Variants of a nanobody against an Agaricales protein

Our target was a ribosomal protein S5 domain 2-type protein from the fungal order Agaricales, and the sequence used may represent just one domain of it.

Target sequence: MTSSSANDGWPYPVYASSRVTEHKSAFLAHATTLKDTSELETLLEHLRALPRMKKTTHCMLAYRISGPSDGPVNTGQDDGGEGGAGDRLARLLELSGRENVVVVVWRWYGGVKLGSDRWKRISDVAKEALAQGDFVKPSISSQPPPRNKKKR

Starting nanobody: EVQVVESGGGLVQPGGSLRLSCAASGFTSFPGDSIWAWYRQAPGNQHERVAIIIKKDKTDYPDSVKGRFTISRDNAKNTGYLQMNSLKSEDTAVYYCARIAYDKDLNEYINYWGQGTQVTVSS

Predicted complex (target, then binder):
Amino acid sequence: MTSSSANDGWPYPVYASSRVTEHKSAFLAHATTLKDTSELETLLEHLRALPRMKKTTHCMLAYRISGPSDGPVNTGQDDGGEGGAGDRLARLLELSGRENVVVVVWRWYGGVKLGSDRWKRISDVAKEALAQGDFVKPSISSQPPPRNKKKR
Amino acid sequence: EVQVVESGGGLVQPGGSLRLSCAASGFTSFPGDSIWAWYRQAPGNQHERVAIIIKKDKTDYPDSVKGRFTISRDNAKNTGYLQMNSLKSEDTAVYYCARIAYDKDLNEYINYWGQGTQVTVSS
Repeated sequence: MTSSSANDGWPYPVYASSRVTEHKSAFLAHATTLKDTSELETLLEHLRALPRMKKTTHCMLAYRISGPSDGPVNTGQDDGGEGGAGDRLARLLELSGRENVVVVVWRWYGGVKLGSDRWKRISDVAKEALAQGDFVKPSISSQPPPRNKKKR
Repeated sequence: EVQVVESGGGLVQPGGSLRLSCAASGFTSFPGDSIWAWYRQAPGNQHERVAIIIKKDKTDYPDSVKGRFTISRDNAKNTGYLQMNSLKSEDTAVYYCARIAYDKDLNEYINYWGQGTQVTVSS
């Protein structure tokens, strides 16, 4: 028995996008339930400990958390070294209307600047992770796109 | 093949109760603490999670249903349940269950959805 297994580090299911490669950069997103900002650092530590998460160069995120029953939604964001990313992720969550959610996008910079094309990749992986957890739209299929396991 | 099937929806008057069931099959084992969620979608609205049950019987509900809805599970039968009490017209929706399972090969959780069951609360 152990309460400290990799899967016990975060209480809610964590959903992941496919890892998407563009001009030697890779992008991957995680989405999960977040009910309190005080748990954000614990979540990020958990995510960094997952397999194949070493050597990320950027950690972009946004969240929306329900406030008190008569209070405003608690939102936040972080560019994570990718200027403008936080605003884009926050807008994505705002348009979804979902609460008690955080989306985290990771980048492994490969030495080639992507310019504005990076925003499409960031948005694509964020949307995929959110969809896997039904933070945007239910999936009837249990067949997500193949992940990197086939290409190891 | 994994299958998830909801049952128990129907027409009920305001103030009434319904119990939804969700049966999962096609798993090679029945883990001790299965994870289940219930969502609903009314026409014109986005999906809303109305209940989740995770390990150690921890549960979570949005304020709109807290105190009226109760999620539970039977790990031996790989079955989840949603007890809905004090139903209101605004609870009218298609209700979907998800059996949420960790895939060790992908290092991620996967939702296995049913096709939905209609709940209509009408006087």

The site consisted mostly of loops. It included the target's N-terminal stretch from A6 to A16, rich in prolines and aromatic rings, along with K35, the region around P51 and several residues between Q132 and P138. Numbering runs sequentially along each chain and follows no antibody scheme.

All structures and binding outcomes here were computed, and none was checked by experiment. Each variant was built on the best design so far, which I'll call the reference, and compared with it.

We begin with E108L in the binder's CDR3, which was predicted to perform on par with the reference. The glutamate had only grazed target A16, whereas leucine packed against it, and binder I35 picked up contact with target P13. That extra packing brought no clear benefit, so the swap was not kept.

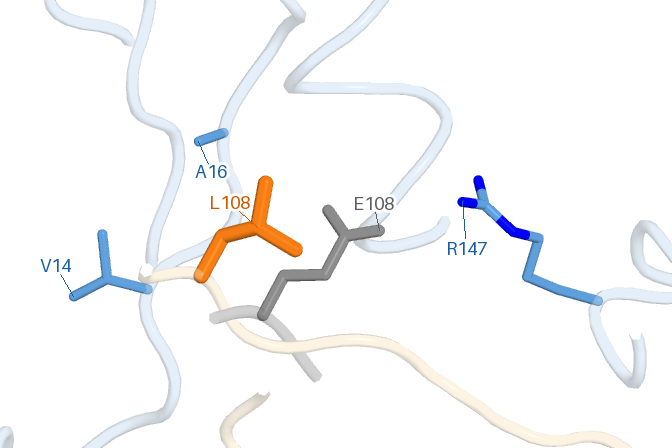
The E108L swap beside target V14, A16 and R147, with the old side chain in gray, the new one in orange and target residues in blue. Each close-up shows one of several predicted models, with close polar atoms joined by dashes; a bond that most other predictions lack is treated as absent in the text.

For I54L, in CDR2, the computed verdict was strongly unfavorable. Isoleucine had rested against target P11 and Y12, and with leucine the nanobody could not be placed reliably. Since the two side chains differ only in where they branch, this surface probably selects for shape as well as hydrophobicity.

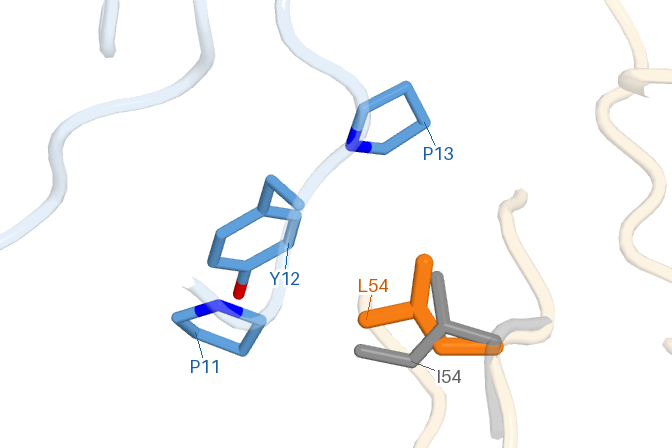
I54L laid onto the earlier design's pose, with target P11, Y12 and P13.

Y109F, in CDR3, was evaluated next, and the prediction was a large loss in binding. Tyrosine had lain along target P13, V14 and Y15, and removing its hydroxyl left no dependable model of the complex. Those packing contacts alone did not explain why so small a change cost so much.

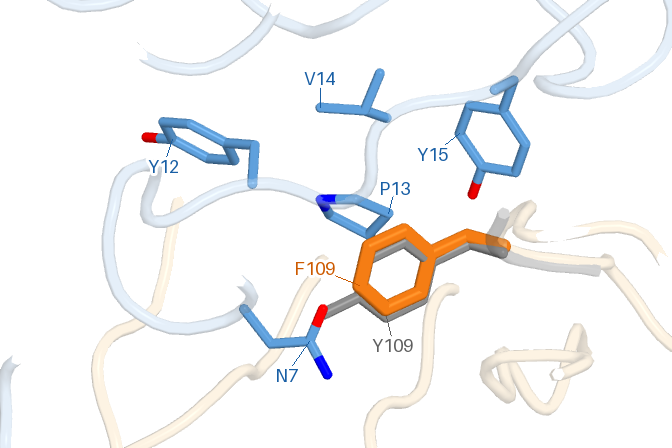
Y109F laid onto the earlier design's pose, with target N7 and Y12 through Y15.

The CDR3 double swap N107G and E108V looked like a big improvement in the model. Asparagine had packed against target P51, while glycine only brushed L50 and P51. Valine settled against target V14 and A16, where glutamate had made little contact. The whole binder shifted, bringing its I35 onto target P13. It also gave up the hydrogen bond from its R49 to target T33, and the packing of its D60 and Y109 on target K35 and V14, respectively.

Glycine's flexibility may have helped seat the compact valine on that nonpolar patch, but neither swap was tested alone. This variant became the reference.

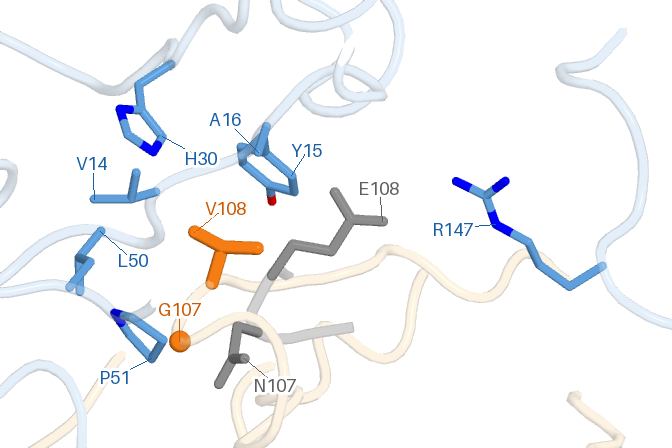
N107G and E108V, with target V14, A16, L50 and P51 among the surrounding residues.

With I35Y in CDR1 and K56M in CDR2, the binder was expected to hold the target about as strongly as before. Tyrosine met target P13 just as isoleucine had, and neither residue at position 56 kept a lasting contact. Binder I54 and K55 gained packing on target P13 and P11, respectively, but the reference stayed unchanged.

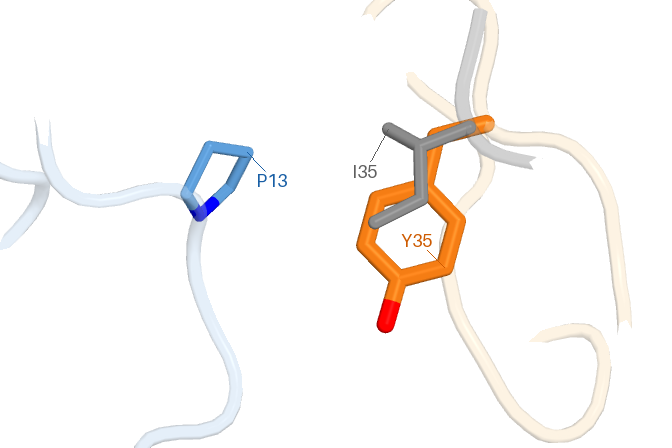
The I35Y swap beside target P13.

The variant combining V108I and Y109F was predicted to perform far worse than the reference. Isoleucine kept valine's contact with target A16 but lost V14. Phenylalanine preserved the packing on target P13 and the backbone hydrogen bond with V14. Elsewhere, binder I35 left target P13 and binder I54 left target Y12, although binder Q46 gained a hydrogen bond to the backbone of target S96. Y109F had already been costly alone, so we cannot assign this loss to the isoleucine.

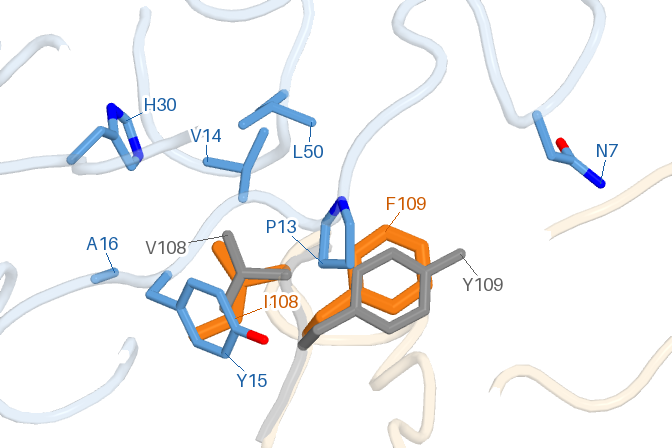
V108I and Y109F, with target N7 and P13 through A16.

For the CDR3 pair I110L and Y112T, the modelled verdict was unfavorable. Neither position had a steady hold on the target before or after, yet the binder moved. Its R49, I52 and D60 gained contacts with target T33, Y12 and K35, respectively. Meanwhile its V108 came off target V14, and its H47 and N111 lost their hydrogen bonds to target D134 and Q132. The swaps may have acted indirectly, through the shape of the loop.

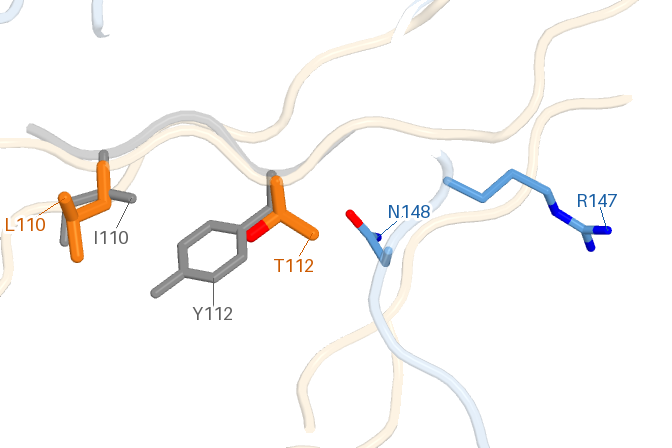
I110L and Y112T, with target R147 and N148.

When K55N in CDR2 was evaluated, the call was for weaker predicted binding. Lysine had formed a salt bridge with target D8, whereas asparagine packed against target N7 and hydrogen-bonded to it. Other contacts appeared, including one from binder Y109 to target N7, but binder N111 lost its bond to the backbone of target Q132. The gains apparently did not make up for the rearrangement.

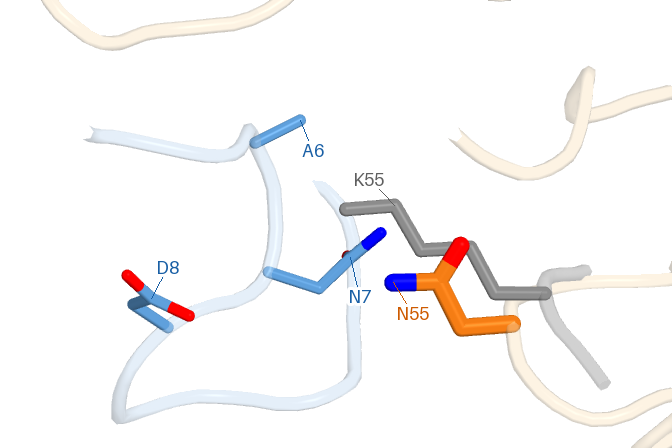
The K55N swap beside target A6, N7 and D8.

D60F in CDR2, together with G107Y in CDR3, looked like a long step backward in the prediction. Aspartate had paired with target K35, and glycine had sat lightly against target L50 and P51. The variant had no trustworthy bound arrangement. Losing the charge, crowding the loop with a large ring, or both could have been responsible.

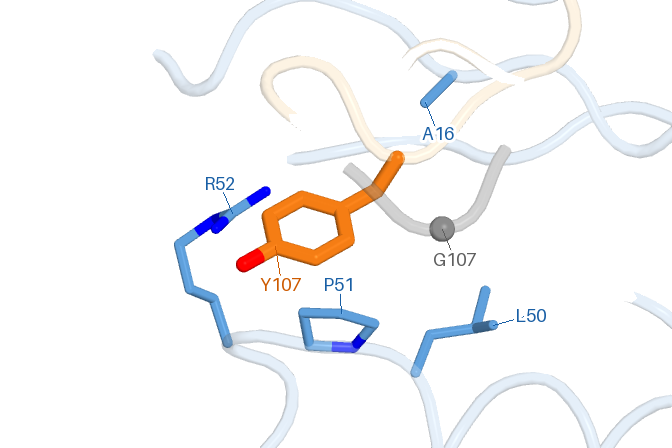
G107Y laid onto the earlier design's pose, with target A16, L50, P51 and R52.

Given V108D and N111T in CDR3, the nanobody was expected to bind much less strongly. Valine had covered target V14 and A16, while asparagine had packed on target Y15 and hydrogen-bonded to both Y15 and the Q132 backbone. No convincing complex emerged. A carboxylate is costly to bury on a nonpolar patch, and threonine has less reach than asparagine, so either swap may have hurt.

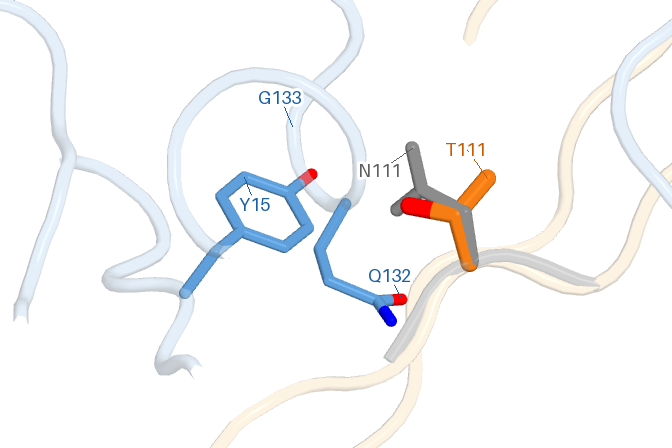
N111T laid onto the earlier design's pose, with target Y15, Q132 and G133.

The D60E variant, in CDR2, was predicted to outperform the reference. Glutamate kept the salt bridge to target K35, and its extra methylene perhaps gave the rest of the binder room to settle. Binder Q46 and K55 gained hydrogen bonds to the target backbone at P138 and W10, respectively, and binder Y102 packed against target N7. The swap was carried forward.

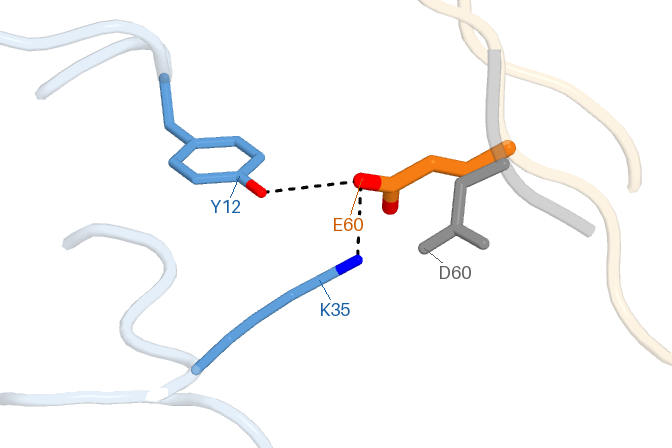
The D60E swap beside target Y12 and K35.

Turning to I110R in CDR3, the computed verdict was favorable. Isoleucine had made no persistent contact, and arginine only skimmed target Y15, so the contacts explained little. A charged side chain may simply have suited a position at the edge of the interface. This swap also joined the reference.

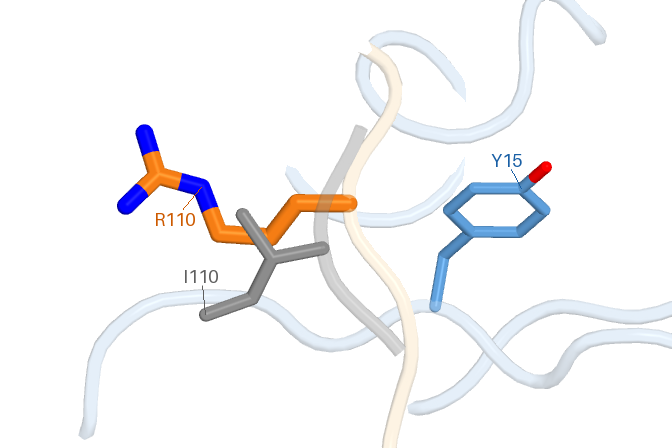
The I110R swap beside target Y15.

Y109L was then assessed, and its predicted effect on binding was sharply unfavorable. In this reference, tyrosine hydrogen-bonded to target N7, packed against P13 and paired its backbone with that of V14. With leucine, the binder's placement became uncertain, suggesting that an aliphatic side chain could not stand in for the ring and its hydroxyl.

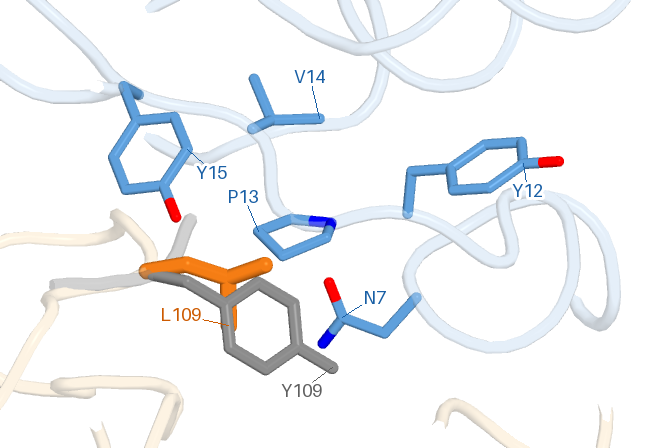
Y109L, with target N7 and Y12 through Y15.

The pairing of V108L with Y109K looked like a major setback in the model. The original residues had together engaged target N7, P13, V14 and A16, and their replacements yielded no reliable pose. Putting a flexible, charged lysine where a ring had met proline was a plausible cause, though this variant could not separate the two swaps.

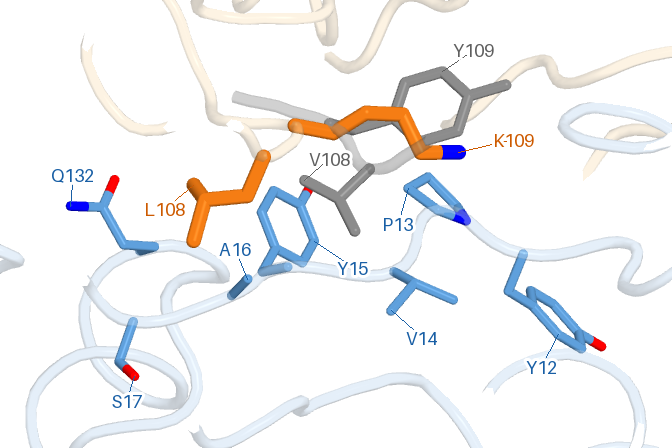
V108L and Y109K laid onto the earlier design's pose, with target Y12 through S17 and Q132.

With K55L, the binder was expected to bind about as strongly as the reference. By now lysine packed on target N7 and hydrogen-bonded to the backbone of N7 and W10, whereas leucine only glanced off target W10 and P11. The positive charge therefore seemed dispensable here, which cautions against blaming the K55N result on charge alone. Lysine was retained.

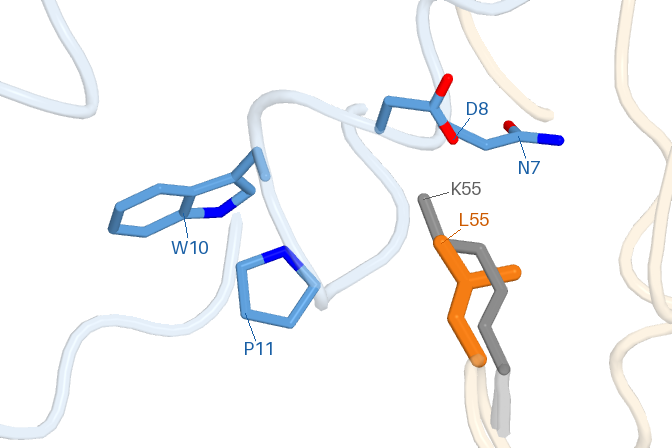
K55L, with target N7, D8, W10 and P11.

On its own, Y109K was predicted to perform far worse than the reference. Tyrosine's hold on target N7, P13 and V14 gave way to a complex that could not be modelled with confidence. Lysine was thus enough to cause a large loss even with binder V108 intact.

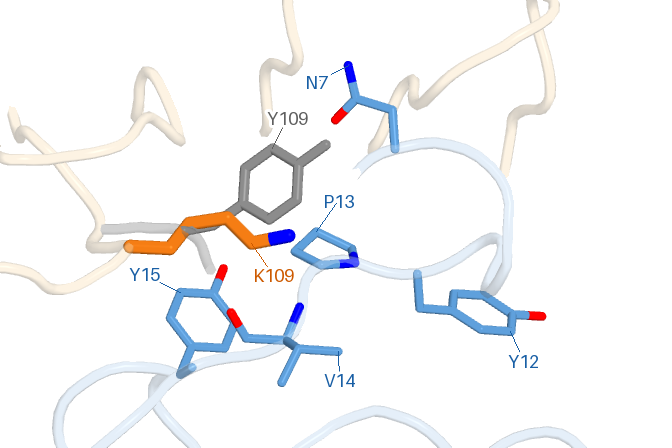
Y109K laid onto the earlier design's pose, with target N7 and Y12 through Y15.

For Y109F combined with N111Q, the computed verdict was unfavorable. Phenylalanine kept the contacts with target P13 and V14 and added packing on Y15, but lost the hydrogen bond to N7. Glutamine preserved asparagine's interactions with target Y15 and also reached the Q132 backbone. The missing hydroxyl was the likelier cause, given the other phenylalanine variants, while glutamine's own effect remained unknown.

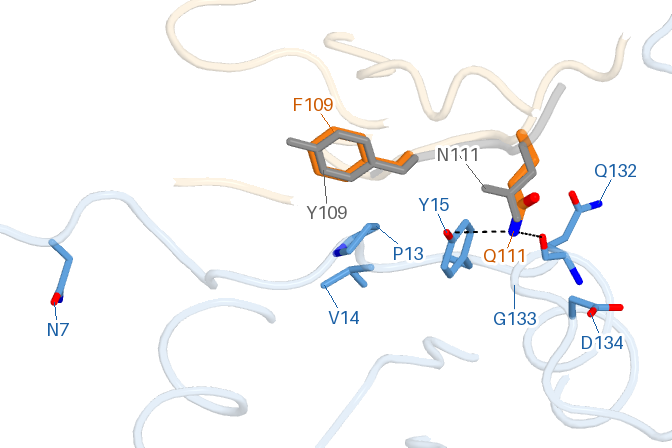
Y109F and N111Q, with target N7, P13, V14, Y15 and Q132.

The best design overall carried N107G, E108V, D60E and I110R. It had a confidently modelled interface and was predicted to bind far better than the starting nanobody.

Final sequence: EVQVVESGGGLVQPGGSLRLSCAASGFTSFPGDSIWAWYRQAPGNQHERVAIIIKKDKTEYPDSVKGRFTISRDNAKNTGYLQMNSLKSEDTAVYYCARIAYDKDLGVYRNYWGQGTQVTVSS

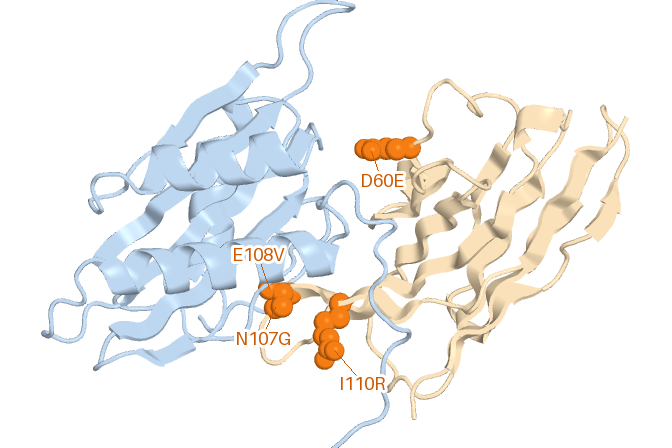
The whole final complex, with the target in pale blue, the binder in pale orange and the side chains that differ from the start as orange spheres.

So what does this target want from a binder? The predictions favored a close fit along its N-terminal loop. Binder position 109 called for tyrosine, with its ring on target P13 and its hydroxyl able to reach N7. Position 54 preferred isoleucine to leucine against target Y12. Glycine at 107 and valine at 108 were favored as a pair, with the valine covering target V14 and A16, and the amide at 111 engaged target Y15.

Around that core, the models preferred glutamate at binder position 60, facing target K35, and arginine at 110, for less obvious reasons. Positions 35 and 56 tolerated the swaps tried, and 55 accepted leucine but fared worse with asparagine. Above all, the predictions argued against replacing binder Y109 or I54, even conservatively. They also disfavored bulky rings at 60 and 107, aspartate at 108 with threonine at 111, and leucine at 110 with threonine at 112, though each of those was tested only as a pair.